# Minibinder edits against a DUF2147 domain-containing protein

The target is a DUF2147 domain-containing protein from an Alphaproteobacteria bacterium, and the binder is a 64-residue minibinder.

Target sequence: MRRSLVLASMALLAAQASAQQPGVMGTWLTASGVAQVKIEPCADAKNGPVCGTIVGLINPKGPDGQVVAPDAATDYRNENAALRNRKVIGMPLIWGFKKTSDPNSFEDGHIYNGENGKTYTANISLQPDGKLRLRGYVGTPLFGETQVWTRVQ

Starting binder sequence: QKLSKKELKKLYKKGMKAAKKYMKKNGVPDYAAVFEALRYFAKEKGMTYEEYVVVTYRRLLQLQ

The predicted pose of the binder on its target:
Amino acid sequence: MRRSLVLASMALLAAQASAQQPGVMGTWLTASGVAQVKIEPCADAKNGPVCGTIVGLINPKGPDGQVVAPDAATDYRNENAALRNRKVIGMPLIWGFKKTSDPNSFEDGHIYNGENGKTYTANISLQPDGKLRLRGYVGTPLFGETQVWTRVQ
Amino acid sequence: QKLSKKELKKLYKKGMKAAKKYMKKNGVPDYAAVFEALRYFAKEKGMTYEEYVVVTYRRLLQLQ
Repeated sequence: MRRSLVLASMALLAAQASAQQPGVMGTWLTASGVAQVKIEPCADAKNGPVCGTIVGLINPKGPDGQVVAPDAATDYRNENAALRNRKVIGMPLIWGFKKTSDPNSFEDGHIYNGENGKTYTANISLQPDGKLRLRGYVGTPLFGETQVWTRVQ
Repeated sequence: QKLSKKELKKLYKKGMKAAKKYMKKNGVPDYAAVFEALRYFAKEKGMTYEEYVVVTYRRLLQLQ
């Protein structure tokens, strides 16, 4: 009787653990509220386990400071002239992460900042409250700043 | 309590010196990229660059 109850309890706990799914995956609203980012497995394995692309924009502004349609927003501040005409929707935002011992934490990736055309090193982790913590930095996380993104989907 | 202009400038100079020393000791190769990032982060936080360098200095002191 005791052995059977212990086995049933262990099986039930294992089933609950395996049902936990999305982690960092899904669609997120950026801290500024201007962009939605889809995080998913990278199409190219060379980019690591997780990639994020912009899938939505809220009142994006063009070079003259006027709001443009989301599908008309371009990456016009990019330092690489060949990329300046690309649409912001569909462009890569985060990539190149390494896994850690925590399946909800990734480090040493890249985050692109379309406001200044610069790419920073990034760490991301899922917070206990279900929000995404993202730290962008140069050289060391000490020279960095943290954003918190909220899940949309 | 806001720092006086003189106190802020003194701490800013200490913060710049400490950041450069840390970068040299820890092999951070692109000082210009770090300082450019700190200027951008200051803007995002609504701080002057000097104020944000003091924030960075305090972070560095906590590691000592």

Everything below, structures and shifts in binding alike, was computed by a model judging predicted interfaces; nothing was measured.

## Helix 2 beside N113 and E115

The first candidate carried Y40R, with the starting design as the template. Engineered into it, the edit was predicted to loosen binding to the target by a wide margin, so the template stayed as it was. Y40 sits on the binder's helix 2, where it hydrogen-bonded to the target's N113 and packed against N113 and N116. With R40 the model no longer settled on a reliable pose, so there are no new contacts to read. Arginine swaps an aromatic ring for a long, charged chain, which probably suits this packing role poorly, even with the target's acidic E115 nearby.

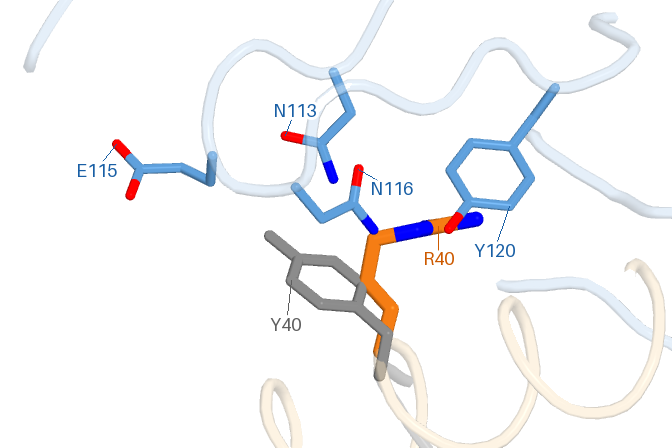
Close-up of Y40R laid onto the earlier design's pose, with the old side chain in gray, the new one in orange and target residues N113, E115, N116 and Y120 in blue. Only one of the repeated predictions is pictured each time, with dashes for its possible hydrogen bonds; a bond that most other predictions lack is treated as absent in the text.

The next candidate was Y40F, at the same position. It left the binder's predicted hold on the target tighter than the template's, and F40 was carried forward. Phenylalanine is tyrosine without the hydroxyl, so the hydrogen bond to N113 went. The ring still packed on N113 and N116, and now on E115 as well. My inference is that the nonpolar ring does the useful work here, and that the hydroxyl wasn't earning its place.

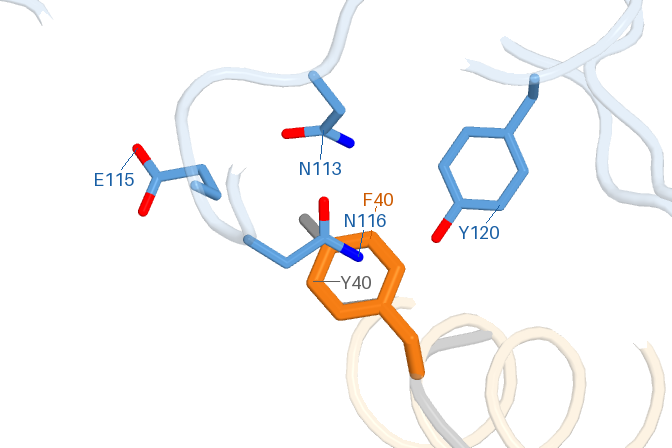
Close-up of Y40F, with target residues N113, E115, N116 and Y120 drawn.

Y31F made the same chemical change elsewhere on helix 2. It rendered the binder neither more nor less potent in the model's estimate, and the template kept Y31. Neither the tyrosine nor the phenylalanine had a steady contact with the target. Removing a hydroxyl that touches nothing on the other side would be expected to matter little to binding.

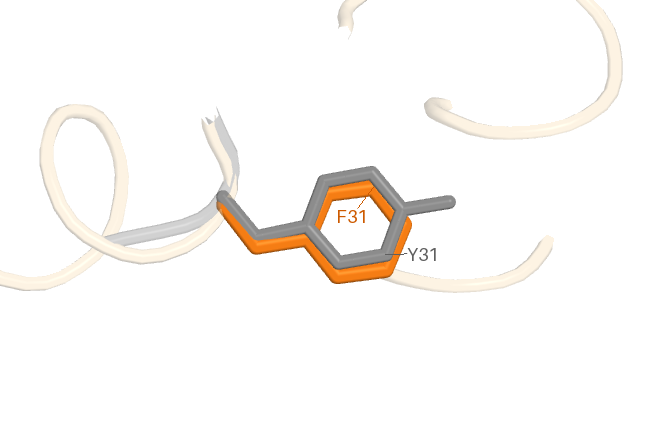
Close-up of Y31F, where no target residue is close enough to be drawn.

E44H came next, one helical turn on from F40. What happened to predicted binding with this edit is that it went down, and E44 stayed. The glutamate had made only marginal contact with the target's N113. H44 picked up a hydrogen bond to E115, and the binder's L60, on helix 3, gained packing on F143. On paper that's a richer interface, so the contacts don't explain the drop.

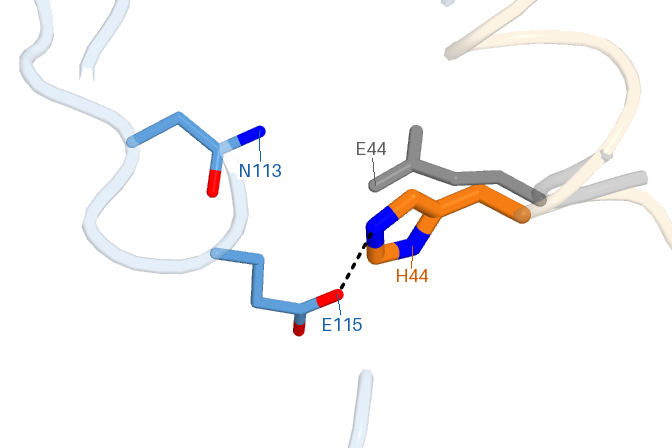
Close-up of E44H, with target residues N113 and E115 drawn.

## Around V138, F143 and K118

V34A trimmed a helix 2 side chain. Engineered into the template, it was predicted to loosen binding, and V34 was retained. Both the valine and the alanine packed on the target's V138 and F143, but the whole pose shifted. Y22 let go of L142 and F143 and moved onto P141, M23 traded F143 for G139, and M16 came in against F143. A plausible reading is that the smaller alanine fills this nonpolar patch less well, letting the neighbours slide.

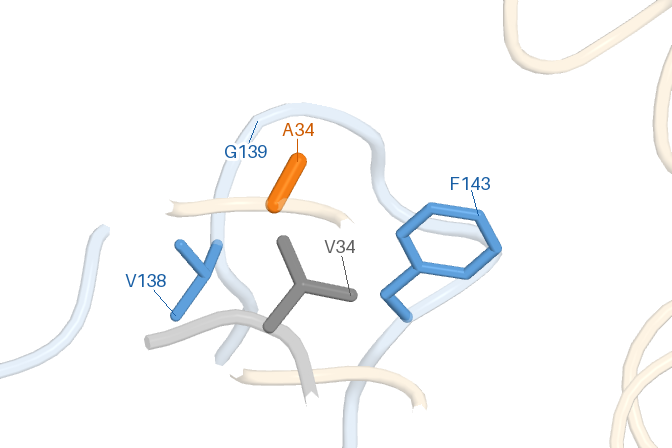
Close-up of V34A, with target residues V138, G139 and F143 drawn.

E36Q took a charge off helix 2. It left the modelled hold on the target about as it was, so the template didn't change. E36 had packed on the target's K118 and formed a salt bridge with it, while sitting near the like-charged E79 of the target. Q36 kept the packing and replaced the salt bridge with a hydrogen bond. Losing the attraction to K118 and the repulsion from E79 together may roughly cancel out.

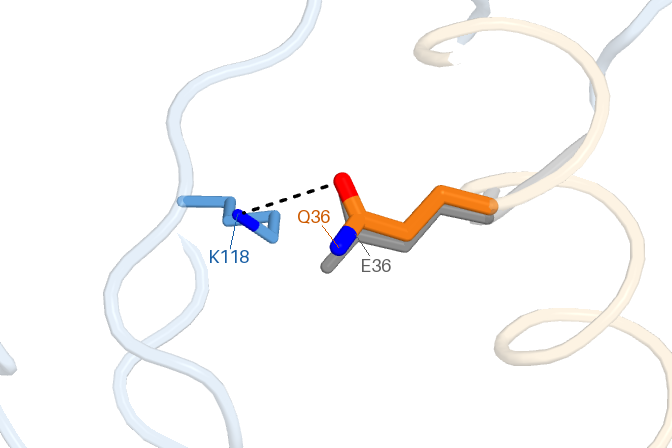
Close-up of E36Q, with target residue K118 drawn.

M23E put a charge on helix 1. It rendered the binder far less potent by the model's prediction, and M23 stayed in the template. The methionine had packed on the target's F143. With E23 there was no pose the model could stand behind. A charged carboxylate is a poor match for an aromatic ring in a nonpolar setting, which is the likeliest reason.

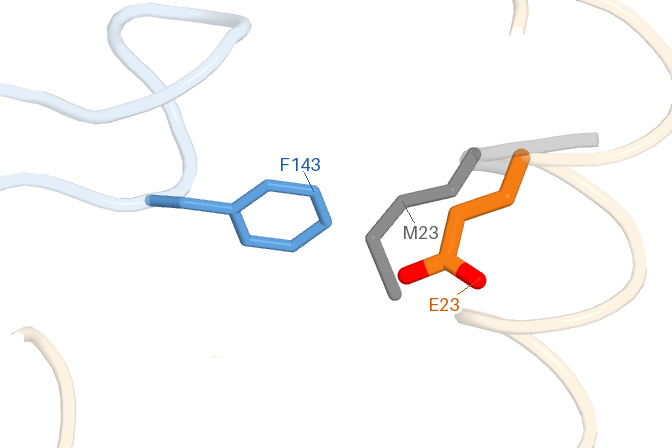
Close-up of M23E laid onto the earlier design's pose, with target residue F143 drawn.

E36Y returned to the position facing K118. Predicted binding went down, and E36 was kept. The tyrosine packed on both N116 and K118, so it touched more of the target than the glutamate did, but the salt bridge was gone. Since Q36 had also lost that salt bridge at no predicted cost, the missing charge can't be the whole story. The bulk of the ring is a reasonable suspect.

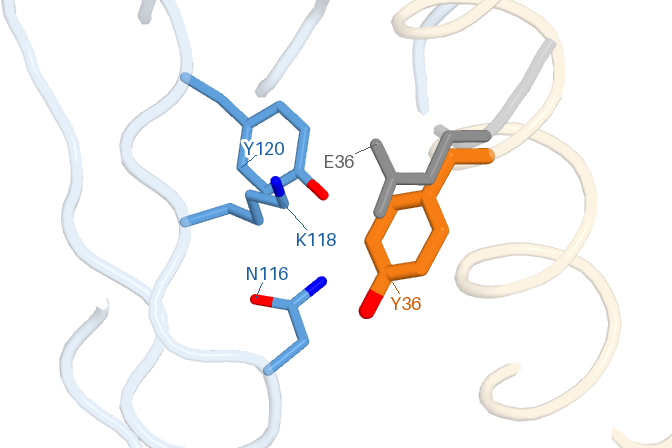
Close-up of E36Y, with target residues N116, K118 and Y120 drawn.

## Polar positions and alanines on helix 2

E44Q revisited position 44. Engineered into the template, it was predicted to tighten binding, and Q44 joined F40 in the new template. The side chain itself still grazed N113 and little more, while L60 gained packing on the target's L142. Glutamine removes the negative charge, but so did histidine, which was predicted to do worse. If there's a reason in the chemistry, it may be that glutamine drops the charge while keeping glutamate's size.

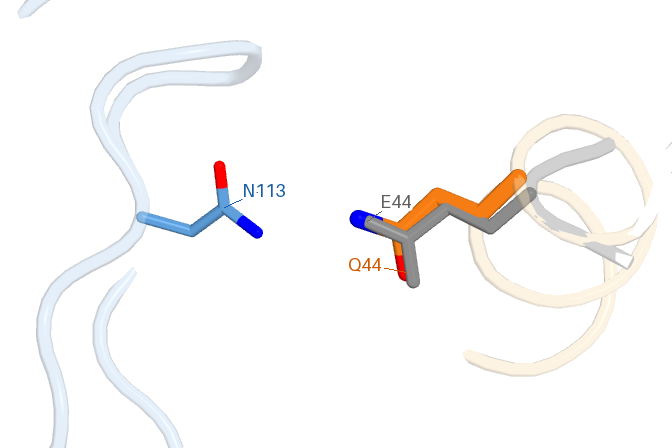
Close-up of E44Q, with target residue N113 drawn.

E36D shortened the acidic side chain facing K118. It left the predicted grip on the target about where the template had it, and E36 stayed. D36 is one carbon shorter than glutamate and made no steady contact with the target, so both the packing on K118 and the salt bridge disappeared. That they could go without a predicted penalty suggests the K118 contact contributes little overall.

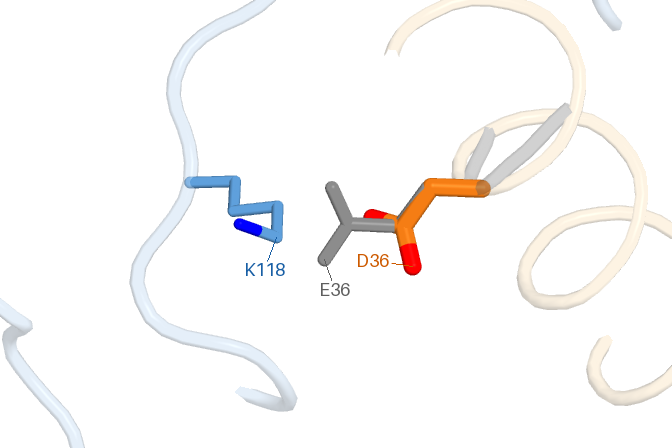
Close-up of E36D, with target residue K118 drawn.

A37V added bulk one residue along. It rendered the binder much less potent in the model's view, and the template kept its alanine. A37 packed on the target's V138. With V37, the model offered no trustworthy pose. Valine is just as nonpolar as alanine, so size is the more likely problem: there may be no room here for a branched side chain.

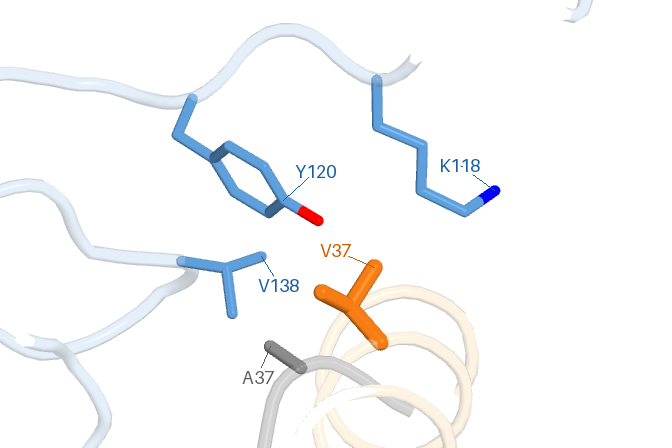
Close-up of A37V, with target residues K118, Y120 and V138 drawn.

A33N was tried at another helix 2 alanine. Predicted binding went down sharply, and A33 was retained. Both the alanine and the asparagine only brushed against V138. The one listed change was L60 moving its packing from L142 to F143, which doesn't account for so large a drop.

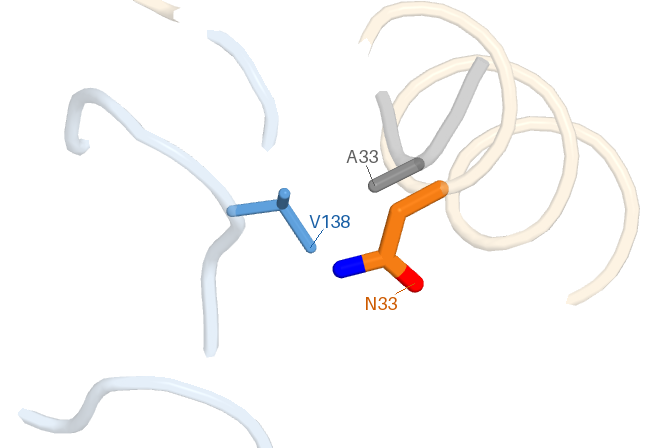
Close-up of A33N, with target residue V138 drawn.

A33V then put a nonpolar side chain at that position. Engineered into the template, it too was predicted to loosen binding severely, so A33 stayed. The contacts matched those of A33N: a light touch on V138, and L60 shifted from L142 to F143. They don't explain the result either. Since a polar and a nonpolar residue fared alike, the shared feature is that both are larger than alanine, which hints at a tight spot.

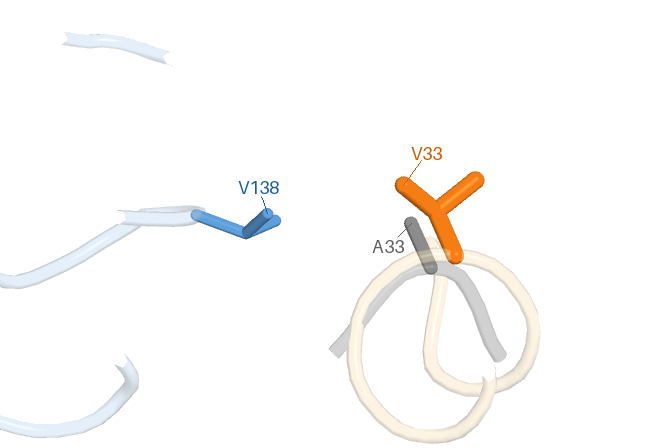
Close-up of A33V, with target residue V138 drawn.

## F143, the G144–E145 edge and back to N113

T56F enlarged a residue on helix 3. It left the binder's hold on the target far looser than the template's, according to the model, and T56 was kept. Threonine had packed on F143, and F56 packed on both L142 and F143. More contact came with a much worse prediction, so the contacts don't explain it. The extra bulk may cost more than it gains.

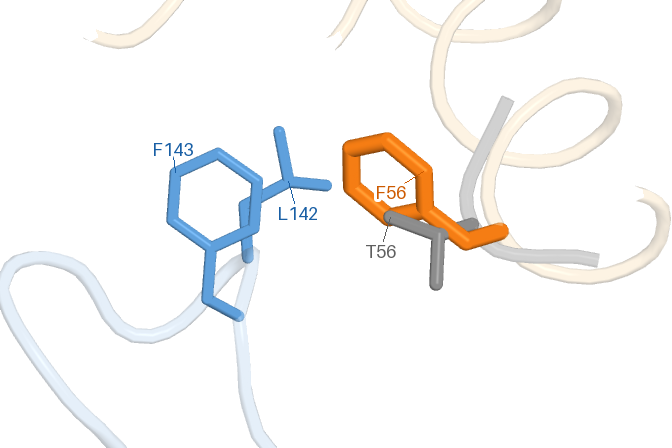
Close-up of T56F, with target residues L142 and F143 drawn.

F41M replaced an aromatic residue on helix 2. It rendered the binder far less potent in the prediction, and F41 stayed. The phenylalanine had packed on the target's Y120, G144 and E145. With M41 the model lost any dependable pose. Methionine is nonpolar too, so greasiness alone doesn't seem to be enough, and the flat ring itself may matter.

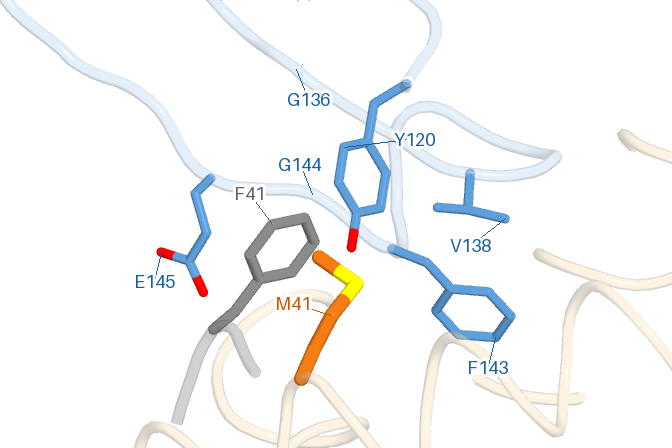
Close-up of F41M, with target residues Y120, G136, V138, F143, G144 and E145 drawn.

A19L enlarged a helix 1 residue. Predicted binding went up, and L19 was carried forward alongside F40 and Q44. Alanine and leucine both packed on F143, and the neighbouring Y22 gained a hydrogen bond to the target's T140. Leucine offers more nonpolar surface to F143, which is the simplest explanation.

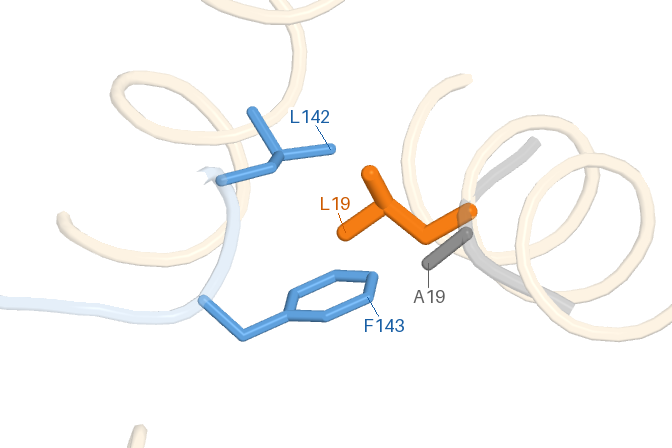
Close-up of A19L, with target residues L142 and F143 drawn.

F41L went back to the aromatic position on helix 2. Engineered into the template, it was predicted to loosen binding, though less drastically than F41M had, and F41 remained. L41 still packed on G144 and E145 but lost Y120, and the binder's Y52 lost its hydrogen bond to the backbone of G144. As with methionine, a nonpolar chain without a ring seems a poor substitute here.

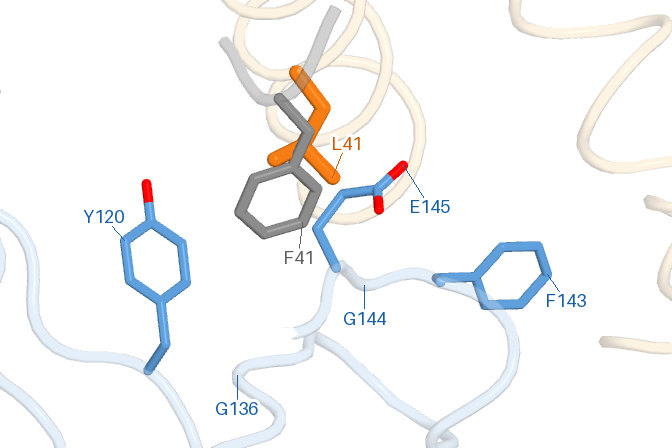
Close-up of F41L, with target residues Y120, G136, F143, G144 and E145 drawn.

F40L tested leucine next door. It left the modelled hold on the target about as it was, and F40 stayed in the template. L40 kept N116, gave up N113 and E115, and picked up K118, while Y52 gained packing on E145. Unlike position 41, this one seems to accept a nonpolar side chain with or without a ring.

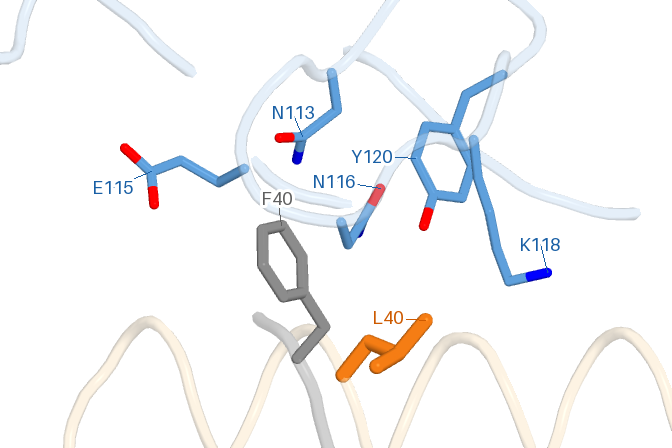
Close-up of F40L, with target residues N113, E115, N116, K118 and Y120 drawn.

## The final design

The best design overall is the starting binder plus Y40F, E44Q and A19L, and it was predicted to bind far better than the start.

Final binder sequence: QKLSKKELKKLYKKGMKALKKYMKKNGVPDYAAVFEALRFFAKQKGMTYEEYVVVTYRRLLQLQ

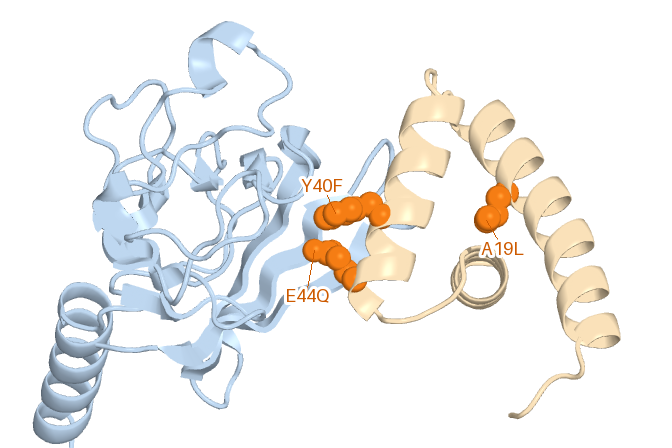
The whole final complex, with the target in pale blue, the binder in pale orange and the side chains that differ from the start as orange spheres.

## What this target wants from a binder

The predictions favor a nonpolar face against V138, L142 and F143. On helix 1, that means leucine at 19 and an uncharged, nonpolar residue such as methionine at 23. On helix 2, valine at 34 did better than alanine.

Position 41, against Y120, G144 and E145, favors phenylalanine; both nonaromatic replacements were predicted to be worse. Position 40, by N113 and N116, favors a nonpolar side chain, with phenylalanine and leucine about equal, tyrosine behind and arginine far behind.

Keep 33 and 37 as alanine, and 56 as threonine. Every larger residue tried there was predicted to be much worse, though crowding is an inference.

Position 36 is forgiving of small polar or acidic residues, so the salt bridge to K118 looks optional, but tyrosine is best avoided. At 44, glutamine was favored over glutamate and histidine, for reasons the contacts leave unclear.

The broader caution is that extra contacts didn't guarantee a better prediction: E44H, E36Y and T56F all gained some and fared worse.